The starting design was a 90-residue minibinder that laid its first helix across a largely hydrophobic face of the target, an AMP-dependent synthetase/ligase from Cupriavidus (possibly just one domain of it). Its second and third helices reached toward neighboring parts of that surface. All structures and binding effects here were computed, not measured.

Target: MTETLPHAVWIESSGHAAAAMLEVGAHLAIFDGHFPATPIVPGVAQVDWAMALAPQRLPVPPRERFARLDVLKFQGIIRPGARVRLDLEWQPEKLALAFRLSSASGPHASGRIVFRSEHD

Starting design: DEEEEERYDFLYRLIMAILESLKKQGEDAFNQFLLQLFGSPKYRDITQEALKEFFKENTDKFDIEVEIELEEDFGDEPYEIYRFIFKEKQ

Computed backbone of the complex, before any changes:
């Protein structure tokens, strides 16, 4: 049972694009321990989710090969109980994974995870 | 535990990559990330450790202010909040 990843239901998968609906359960390990007055999903967790879930549908390199993050943006807060859409696009010519998290309340995060070439 | 150490090292690397990306976008983008630090103690602690190292490597680009605040939740123990504010050098 993966305690750091939300339950994902894949709703689209075509070519190098995929989308999932994420159920951000209050039981996730990101919420363990002392809760602050306003528990939220950390920004690092949102990027981690995109990178960890993408291999289920897209031919991304292993996470050890990630090199940098481009055009990274954090916007609306994600709270326990949220249902959040994850959109992914693998861009093989750039060795990059574009991601976007959004929900009915608006955008939450977006960016591009860039990987090192296998021949480097 | 080796799995926990590998997970910690990966998250540390990921946080450093986030900080490097956000510094290219300026102070406002960096501060937006800081507003989303708090979720669990593990993610908070890793992020604070990465921020300390990041400050050491980037003091020549930004004037850095560190603020420590104890926050009392109603009915709960107080906890520390660390705020790191980067200001671009003029």
């Amino acid at each position: 049972m993966t305690e750091t990843l939300p339950h994902a239901v894949w709703i689209e998968s075509s070519g190098h694009a995929a989308a999932a609906m994420l159920e951000v359960g209050a039981h996730l390990a990101i919420f363990d321990g002392h809760f602050p007055a306003t528990p939220i999903v950390p920004g690092v967790a949102q990027v981690d989710w995109a990178m960890a879930l993408a291999p289920q549908r897209l031919p991304v390199p292993p996470r050890e090969r990630f090199a940098r993050l481009d055009v990274l943006k954090f916007q609306g807060i994600i709270r326990p109980g949220a249902r959040v859409r994850l959109d992914l696009e693998w861009q093989p010519e750039k060795l990059a994974l574009a991601f976007r998290l959004s929900s009915a309340s608006g955008p939450h995060a977006s960016g591009r995870i860039v990987f090192r070439s296998e021949h480097d | 535990d080796e799995e926990e150490e590998e997970r910690y090292d990966f998250l540390y690397r990921l946080i450093m990559a986030i900080l490097e990306s956000l510094k290219k976008q300026g102070e406002d983008a960096f501060n937006q990330f800081l507003l989303q630090l708090f979720g669990s103690p593990k993610y908070r602690d890793i992020t604070q450790e990465a921020l300390k190292e990041f400050f050491k490597e980037n003091t020549d680009k930004f004037d850095i202010e560190v603020e420590i605040e104890l926050e009392e939740d109603f009915g709960d123990e107080p906890y520390e909040i660390y705020r790191f504010i980067f200001k671009e050098k003029q």

The first mutant carried Arg13His and Ile18Phe. Binder Arg13 had hydrogen-bonded to the backbone of target Phe66, while Ile18 nestled among target Val44, Leu69, Leu72 and Phe74. The predicted complex was looser than with the parent sequence, here the starting design. No reliable pose emerged. Histidine may have been too short, or phenylalanine too bulky.

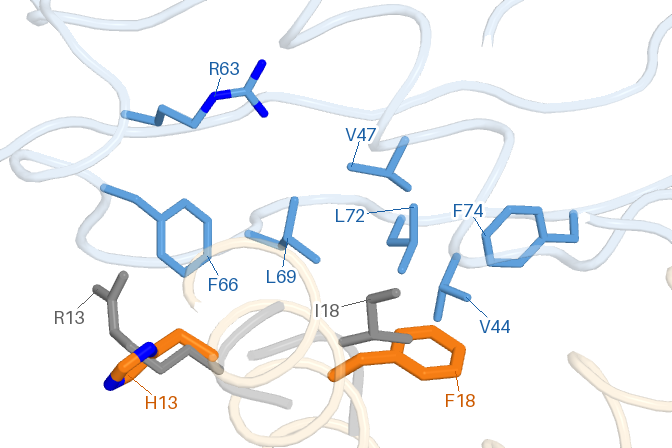
Ile18Phe and Arg13His near target Val44, Phe66, Leu69 and Leu72, with old side chains gray, new ones orange and target residues blue. Each close-up shows one of several predicted models, with close polar atoms joined by dashes; only those that persist from model to model count as bonds in the text.

Ile18Thr changed the same hydrophobic contact, alongside Asp73Val at a residue that grazed target Pro36 and Ala37. Scoring suggested poorer binding. The pose was again uncertain, perhaps because a small polar side chain suited that greasy patch badly.

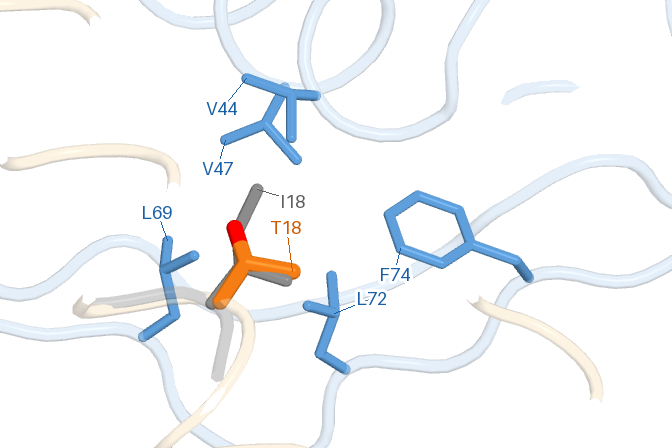
Ile18Thr among target Val44, Leu69, Leu72 and Phe74.

Ile18Val came with Leu11His and Pro41Arg. Binder Leu11 had brushed target Val44 and Asp48, and Pro41 target Asp32 and His34. The modelled interaction was undermined, with no dependable pose. Larger, smaller and polar replacements for Ile18 had all fared poorly, hinting at a close fit, though none came alone.

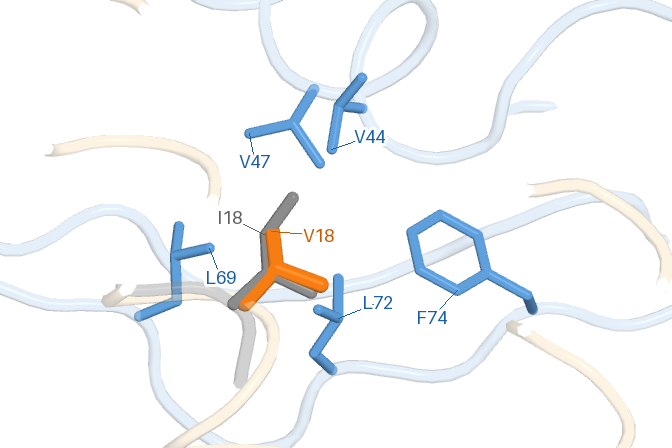
Ile18Val beside target Val44, Leu69, Leu72 and Phe74.

Gly39Ser and Gly75Asp replaced a glycine that skimmed target Ile30, Pro36 and their neighbors, and another with no steady contact. With these in place, the binder was predicted to outperform the parent sequence, and both were kept. Ser39 packed on target Phe35, while Asp75 made no lasting contact. Serine may have added contact surface and steadied the second helix.

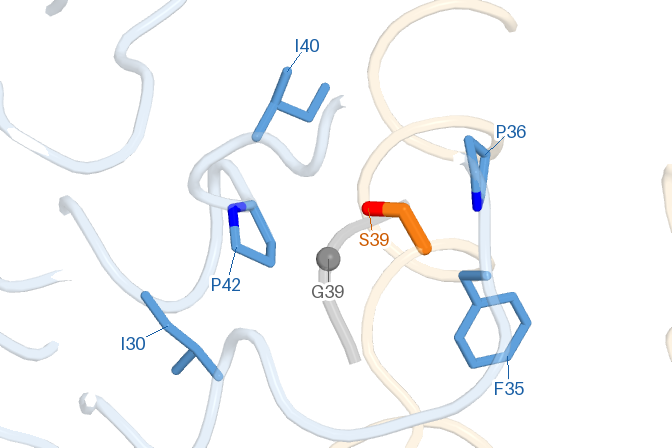
Gly39Ser near target Ile30, Phe35 and Pro36.

Next came Glu71Tyr, Phe74Ser and Phe86Val. Of the old residues, only binder Phe74 reached the target, lightly, at His34. The mutant was expected to bind about as strongly as before and was set aside. None of the new side chains engaged the target.

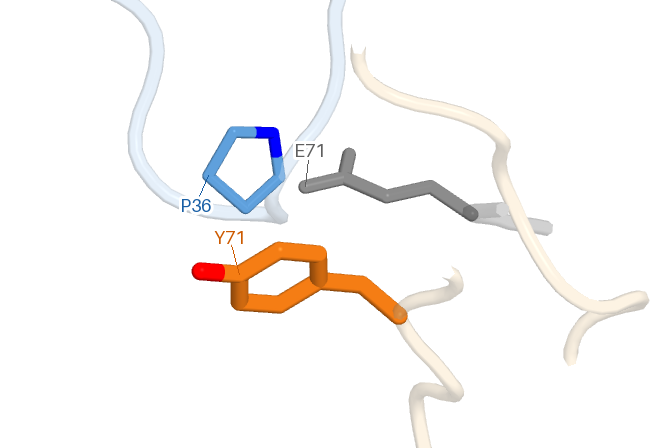
Glu71Tyr and target Pro36, with the old binder laid onto the new pose.

Gln36Ala, Ser39Met and Pro41Lys followed. Binder Gln36 had packed on target Ile40 and Pro42 and hydrogen-bonded to Gly43, Ser39 lay on target Phe35, and Pro41 on target Asp32, Gly33 and Phe35. The modelled complex was essentially no different, so the parent sequence stayed. Ala36 retained only target Ile40, but Met39 reached it too and Lys41 made a backbone hydrogen bond with target Asp32, so gains may have offset losses.

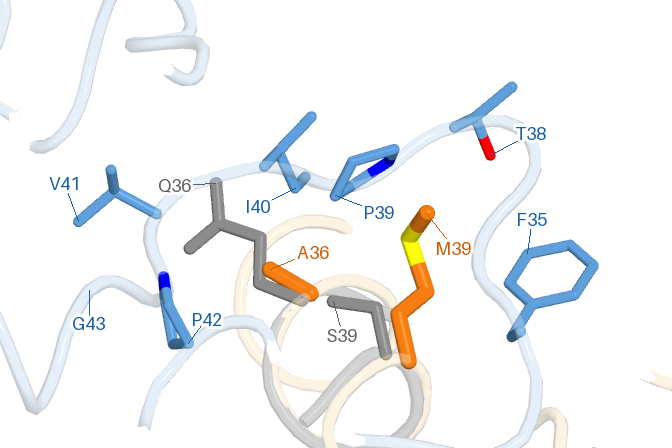
Gln36Ala and Ser39Met near target Phe35, Ile40 and Pro42.

Phe33Val shrank a ring resting on target Gly43, Val44 and Phe74, while Phe74Ser again removed the binder's light touch on target His34. Scoring suggested unchanged binding, and neither was kept. Val33 touched only target Phe74, implying that the ring's other contacts were dispensable.

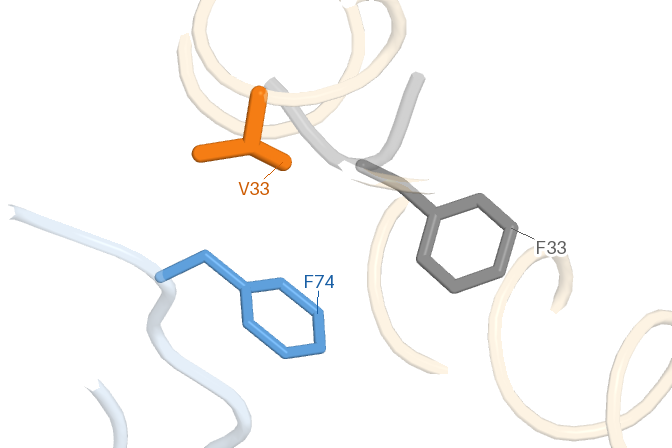
Phe33Val beside target Phe74, with the old binder laid onto the new pose.

Phe10Asn, Gln25Phe and Glu72Met were tried together. Binder Phe10 had packed against target Met51, Arg63 and Phe66, Gln25 hydrogen-bonded to the backbone of target Leu72, and Glu72 had no steady partner. The predicted interaction was severely undermined, leaving no trustworthy pose. Losing an aromatic anchor, a hydrogen bond or both could explain it.

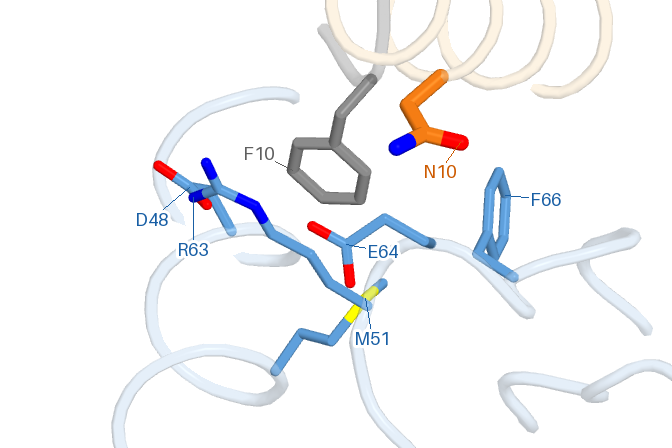
Phe10Asn near target Met51, Arg63 and Phe66, with the mutant laid onto the earlier pose.

Phe33Arg revisited the ring on target Gly43, Val44 and Phe74, joined by Phe38Met, where the old residue grazed target Phe35, and Ile81Thr, where it had no firm contact. In the prediction, this binder roughly matched the parent sequence, which was retained. Arg33 lost the packing and the other two touched only lightly, again suggesting that Phe33 was optional.

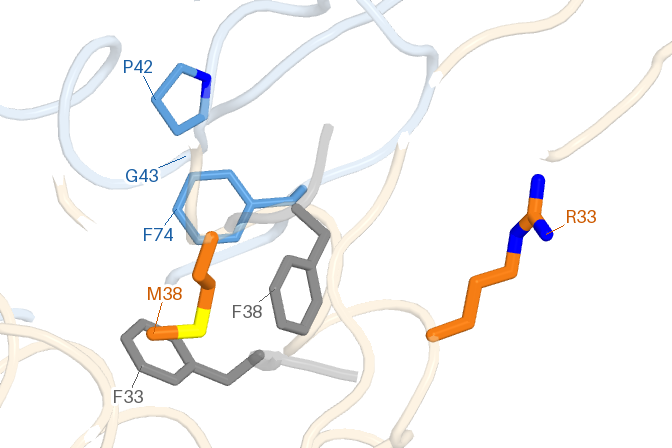
Phe33Arg and Phe38Met near target Pro42, Gly43 and Phe74, with the old binder laid onto the new pose.

Among Leu35Lys, Gln36Gly and Glu71Tyr, only the middle mutation removed steady contacts, those with target Ile40, Pro42 and Gly43. The mutant was predicted to bind more strongly and became the parent sequence. Lys35 and Gly36 merely brushed target Ile40, and Tyr71 stayed clear. Binder Arg13 and Ser21 gained hydrogen bonds to the target backbone, so the benefit may have been indirect.

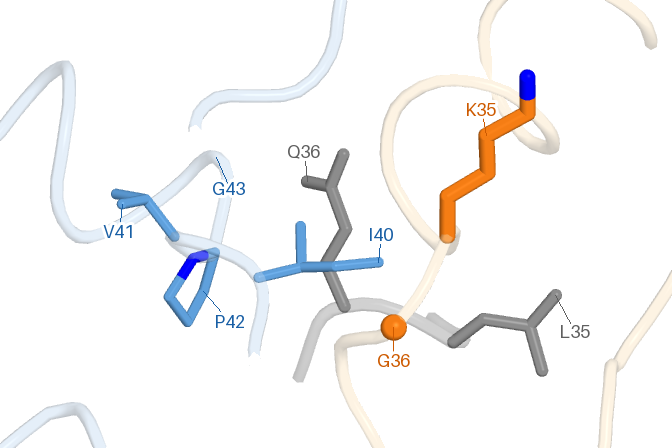
Gln36Gly and Leu35Lys near target Ile40, Pro42 and Gly43.

Arg7Tyr was paired with Pro41Lys. Binder Arg7 had formed a salt bridge with target Asp48 while lying near the like-charged Arg63, and Pro41 rested on target Asp32 and Gly33. The modelled complex was tighter, and both were carried forward. Tyr7 hydrogen-bonded to Asp48 and packed on it and Arg63, plausibly relieving repulsion. Lys41 bonded to target Asp32 through its backbone, which proline, lacking an amide hydrogen, cannot do as a donor.

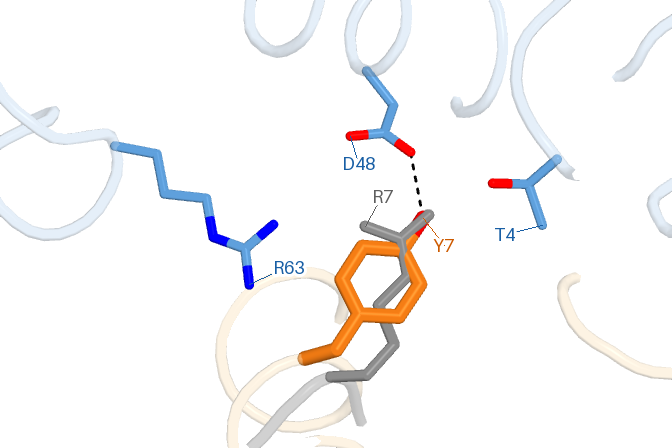
Arg7Tyr beside target Asp48 and Arg63.

Glu72Ile, Phe74Ser and Tyr79Val changed residues that by then had no steady target contact. Scoring suggested better binding, and all three were kept. Ser74 hydrogen-bonded to the backbone of target His34, Val79 packed on target Phe35, and Ile72 grazed it. Binder Glu6 also gained a salt bridge with target Arg63. Phe74Ser had appeared in two neutral mutants, so any benefit probably depended on its surroundings.

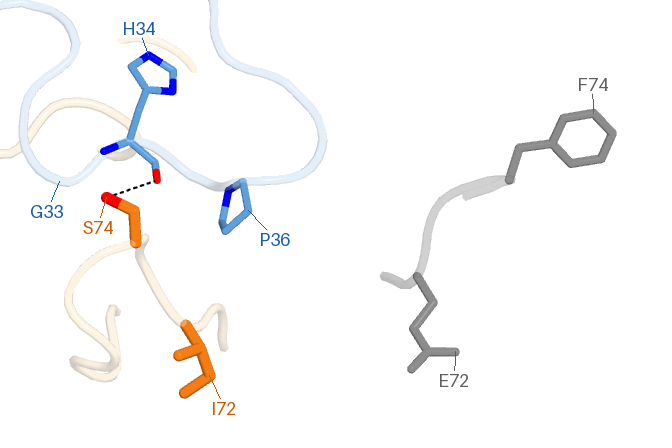
Phe74Ser and Glu72Ile near target Gly33, His34 and Pro36, with the old binder laid onto the new pose.

Then came Leu11Ile, Leu37Ile and Phe38Val. Binder Leu37 had packed on target Val44, while Leu11 brushed target Val44 and Asp48, and Phe38 target Phe35. The computed interaction was weakened. Both isoleucines packed on Val44, but binder Glu6 lost its salt bridge. Beta-branched residues suit helices less well and may have shifted them.

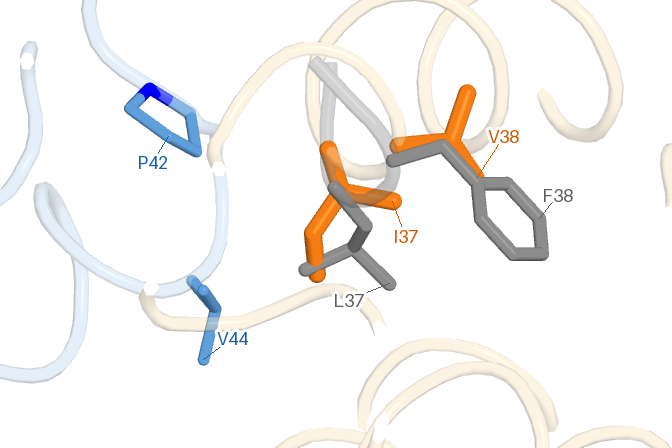
Leu37Ile and Phe38Val near target Pro42 and Val44.

Leu37Ile, at the contact with target Val44, returned with Glu6Leu, which replaced the salt-bridge partner of target Arg63. This binder was predicted to underperform the parent sequence. Ile37 still met Val44, while Leu6 only grazed target Glu64. This mutant and the previous one shared both Ile37 and the lost salt bridge, so either could have been responsible.

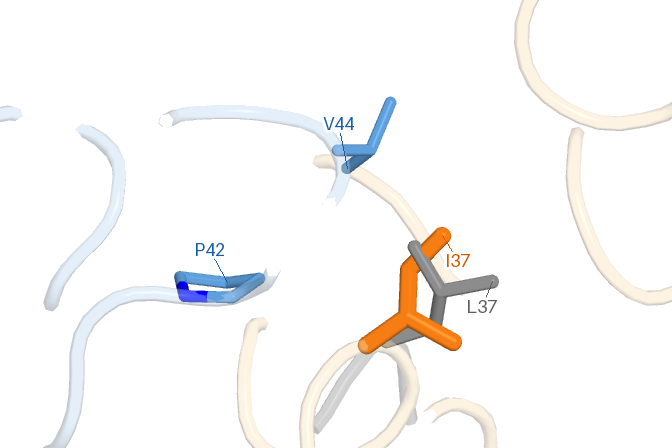
Leu37Ile beside target Pro42 and Val44.

Ile15Ala and Ile18Val trimmed two side chains that packed on target Val44, and Arg44Lys replaced a binder residue hydrogen-bonded to the backbone of target Gly33. The mutant was expected to bind far more weakly. Ala15 scarcely reached Val44, Val18 lost target Leu69, and Lys44 made no lasting contact. An underfilled hydrophobic center was a likely contributor.

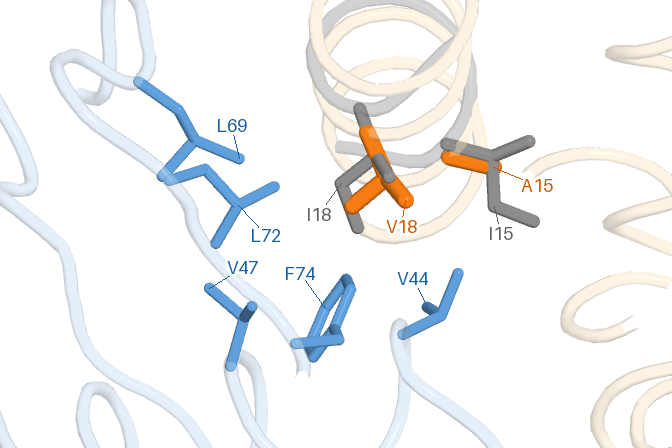
Ile18Val and Ile15Ala near target Val44, Leu69 and Leu72.

Gln32Arg, Thr59Lys and Ile81Val altered, respectively, a faint contact with target Ile77, a residue without a partner, and packing on target Phe35. The predicted complex was tighter, making this the new parent sequence. Val81 stayed on Phe35 and binder Lys35 joined it, while Arg32 and Lys59 made no steady contact. These small shifts did not clearly explain the gain.

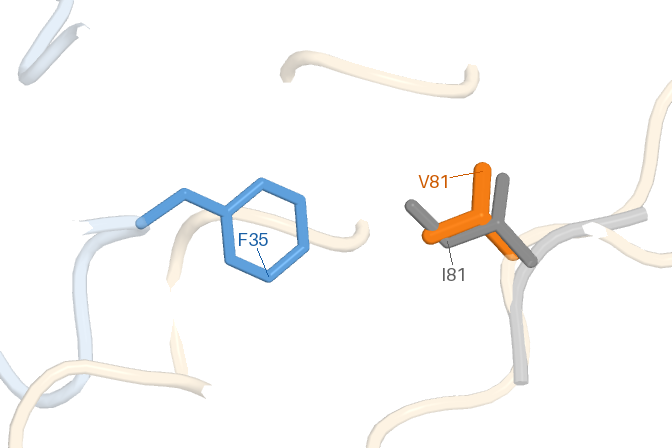
Ile81Val beside target Phe35.

Glu6Asp, Tyr7Glu and Val79Ala changed the binder's salt bridge to target Arg63, its hydrogen bond to target Asp48 and one contact with target Phe35. Scoring suggested much poorer binding. Asp6 hardly reached Arg63, and Ala79 lost Phe35. Glu7 paired with Arg63 but sat near the like-charged Asp48, suggesting that either charge at this position met repulsion.

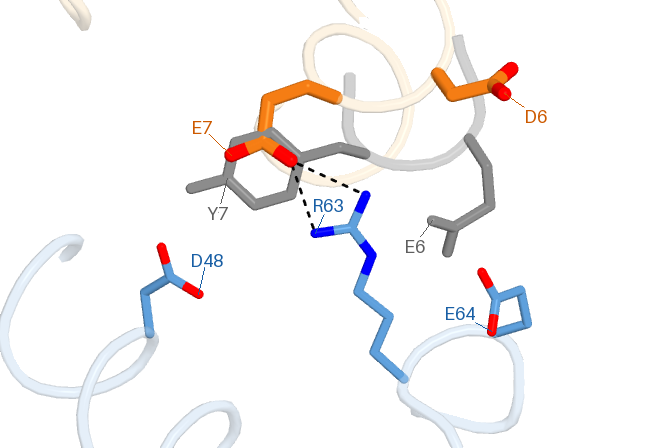
Tyr7Glu and Glu6Asp near target Asp48, Arg63 and Glu64.

Arg13Tyr, Leu14Val and Ile15Asp changed consecutive residues. Binder Arg13 had hydrogen-bonded to the backbone of target Glu64 and Phe66, Leu14 packed on target Val44, Val47, Asp48, Phe66 and Leu69, and Ile15 on target Val44. The modelled interaction was badly undermined, and no convincing pose remained. Shortening a central side chain and placing a charge against a hydrophobic surface were both plausible causes.

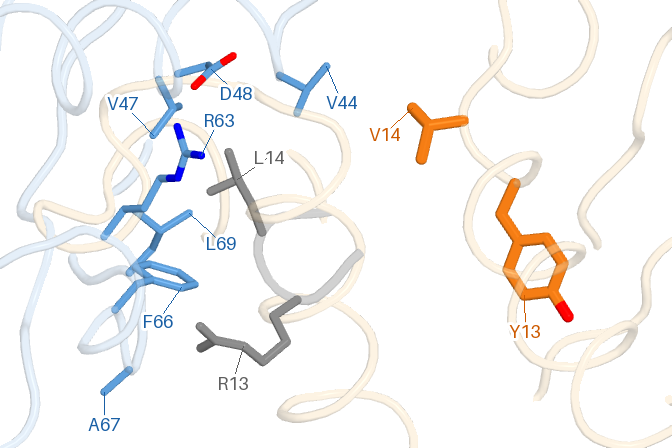
Leu14Val and Arg13Tyr near target Val44, Val47 and Phe66, with the mutant laid onto the earlier pose.

Arg13Tyr, at those same backbone bonds, was also combined with Asp73Asn and Val81Ala. Binder Asp73 had packed on target Gly33 and Phe35, and Val81 on Phe35. This mutant was predicted to fall far short of the parent sequence. Tyr13 only brushed target Phe66, the other two lost their contacts, and binder Glu6 lost its salt bridge. Weakening two separate patches probably added up.

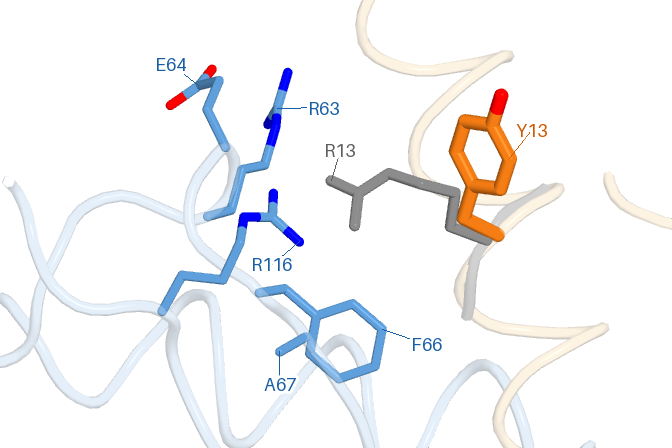
Arg13Tyr near target Glu64, Phe66 and Arg116.

The best design overall was the parent sequence established by Gln32Arg, Thr59Lys and Ile81Val. It also carried Arg7Tyr, Leu35Lys, Gln36Gly, Gly39Ser, Pro41Lys, Glu71Tyr, Glu72Ile, Phe74Ser, Gly75Asp and Tyr79Val, and was predicted to bind far better than the starting design, in a confidently modelled pose.

Final design: DEEEEEYYDFLYRLIMAILESLKKQGEDAFNRFLKGLFSSKKYRDITQEALKEFFKENKDKFDIEVEIELYIDSDDEPVEVYRFIFKEKQ

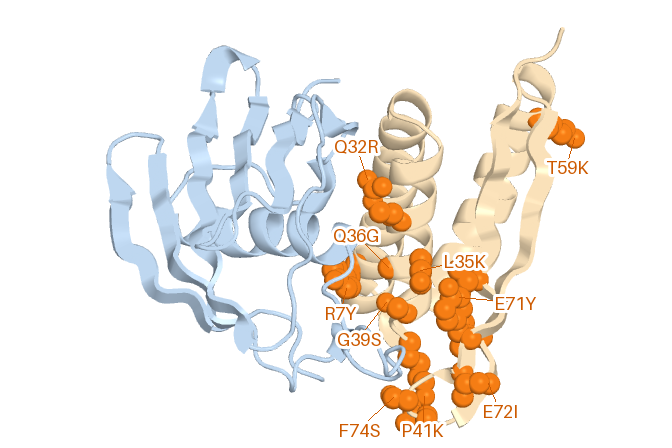
The whole final complex, with the target pale blue, the binder pale orange and side chains that differ from the start as orange spheres.

The predictions favored a first helix with aromatic Phe10 and full-sized aliphatic Leu14, Ile15 and Ile18 covering target Val44, Met51, Phe66, Leu69, Leu72 and Phe74. Around that center, they favored a neutral, hydrogen-bonding Tyr7 by target Asp48, a Glu6 long enough to reach target Arg63, and Arg13 and Gln25 bonding to the target backbone. At the target loop from Asp32 to Phe35, they favored backbone hydrogen bonds from binder Lys41, Arg44 and Ser74, with Ser39, Val79 and Val81 packed around Phe35. Binder positions 33 and 36 were tolerant. Because mutations always came in groups, each preference is an inference, but the changes to avoid appeared to be resizing the central hydrophobic residues or making them polar, replacing Arg13, putting a charge at position 7, and trimming the valines on target Phe35 to alanine.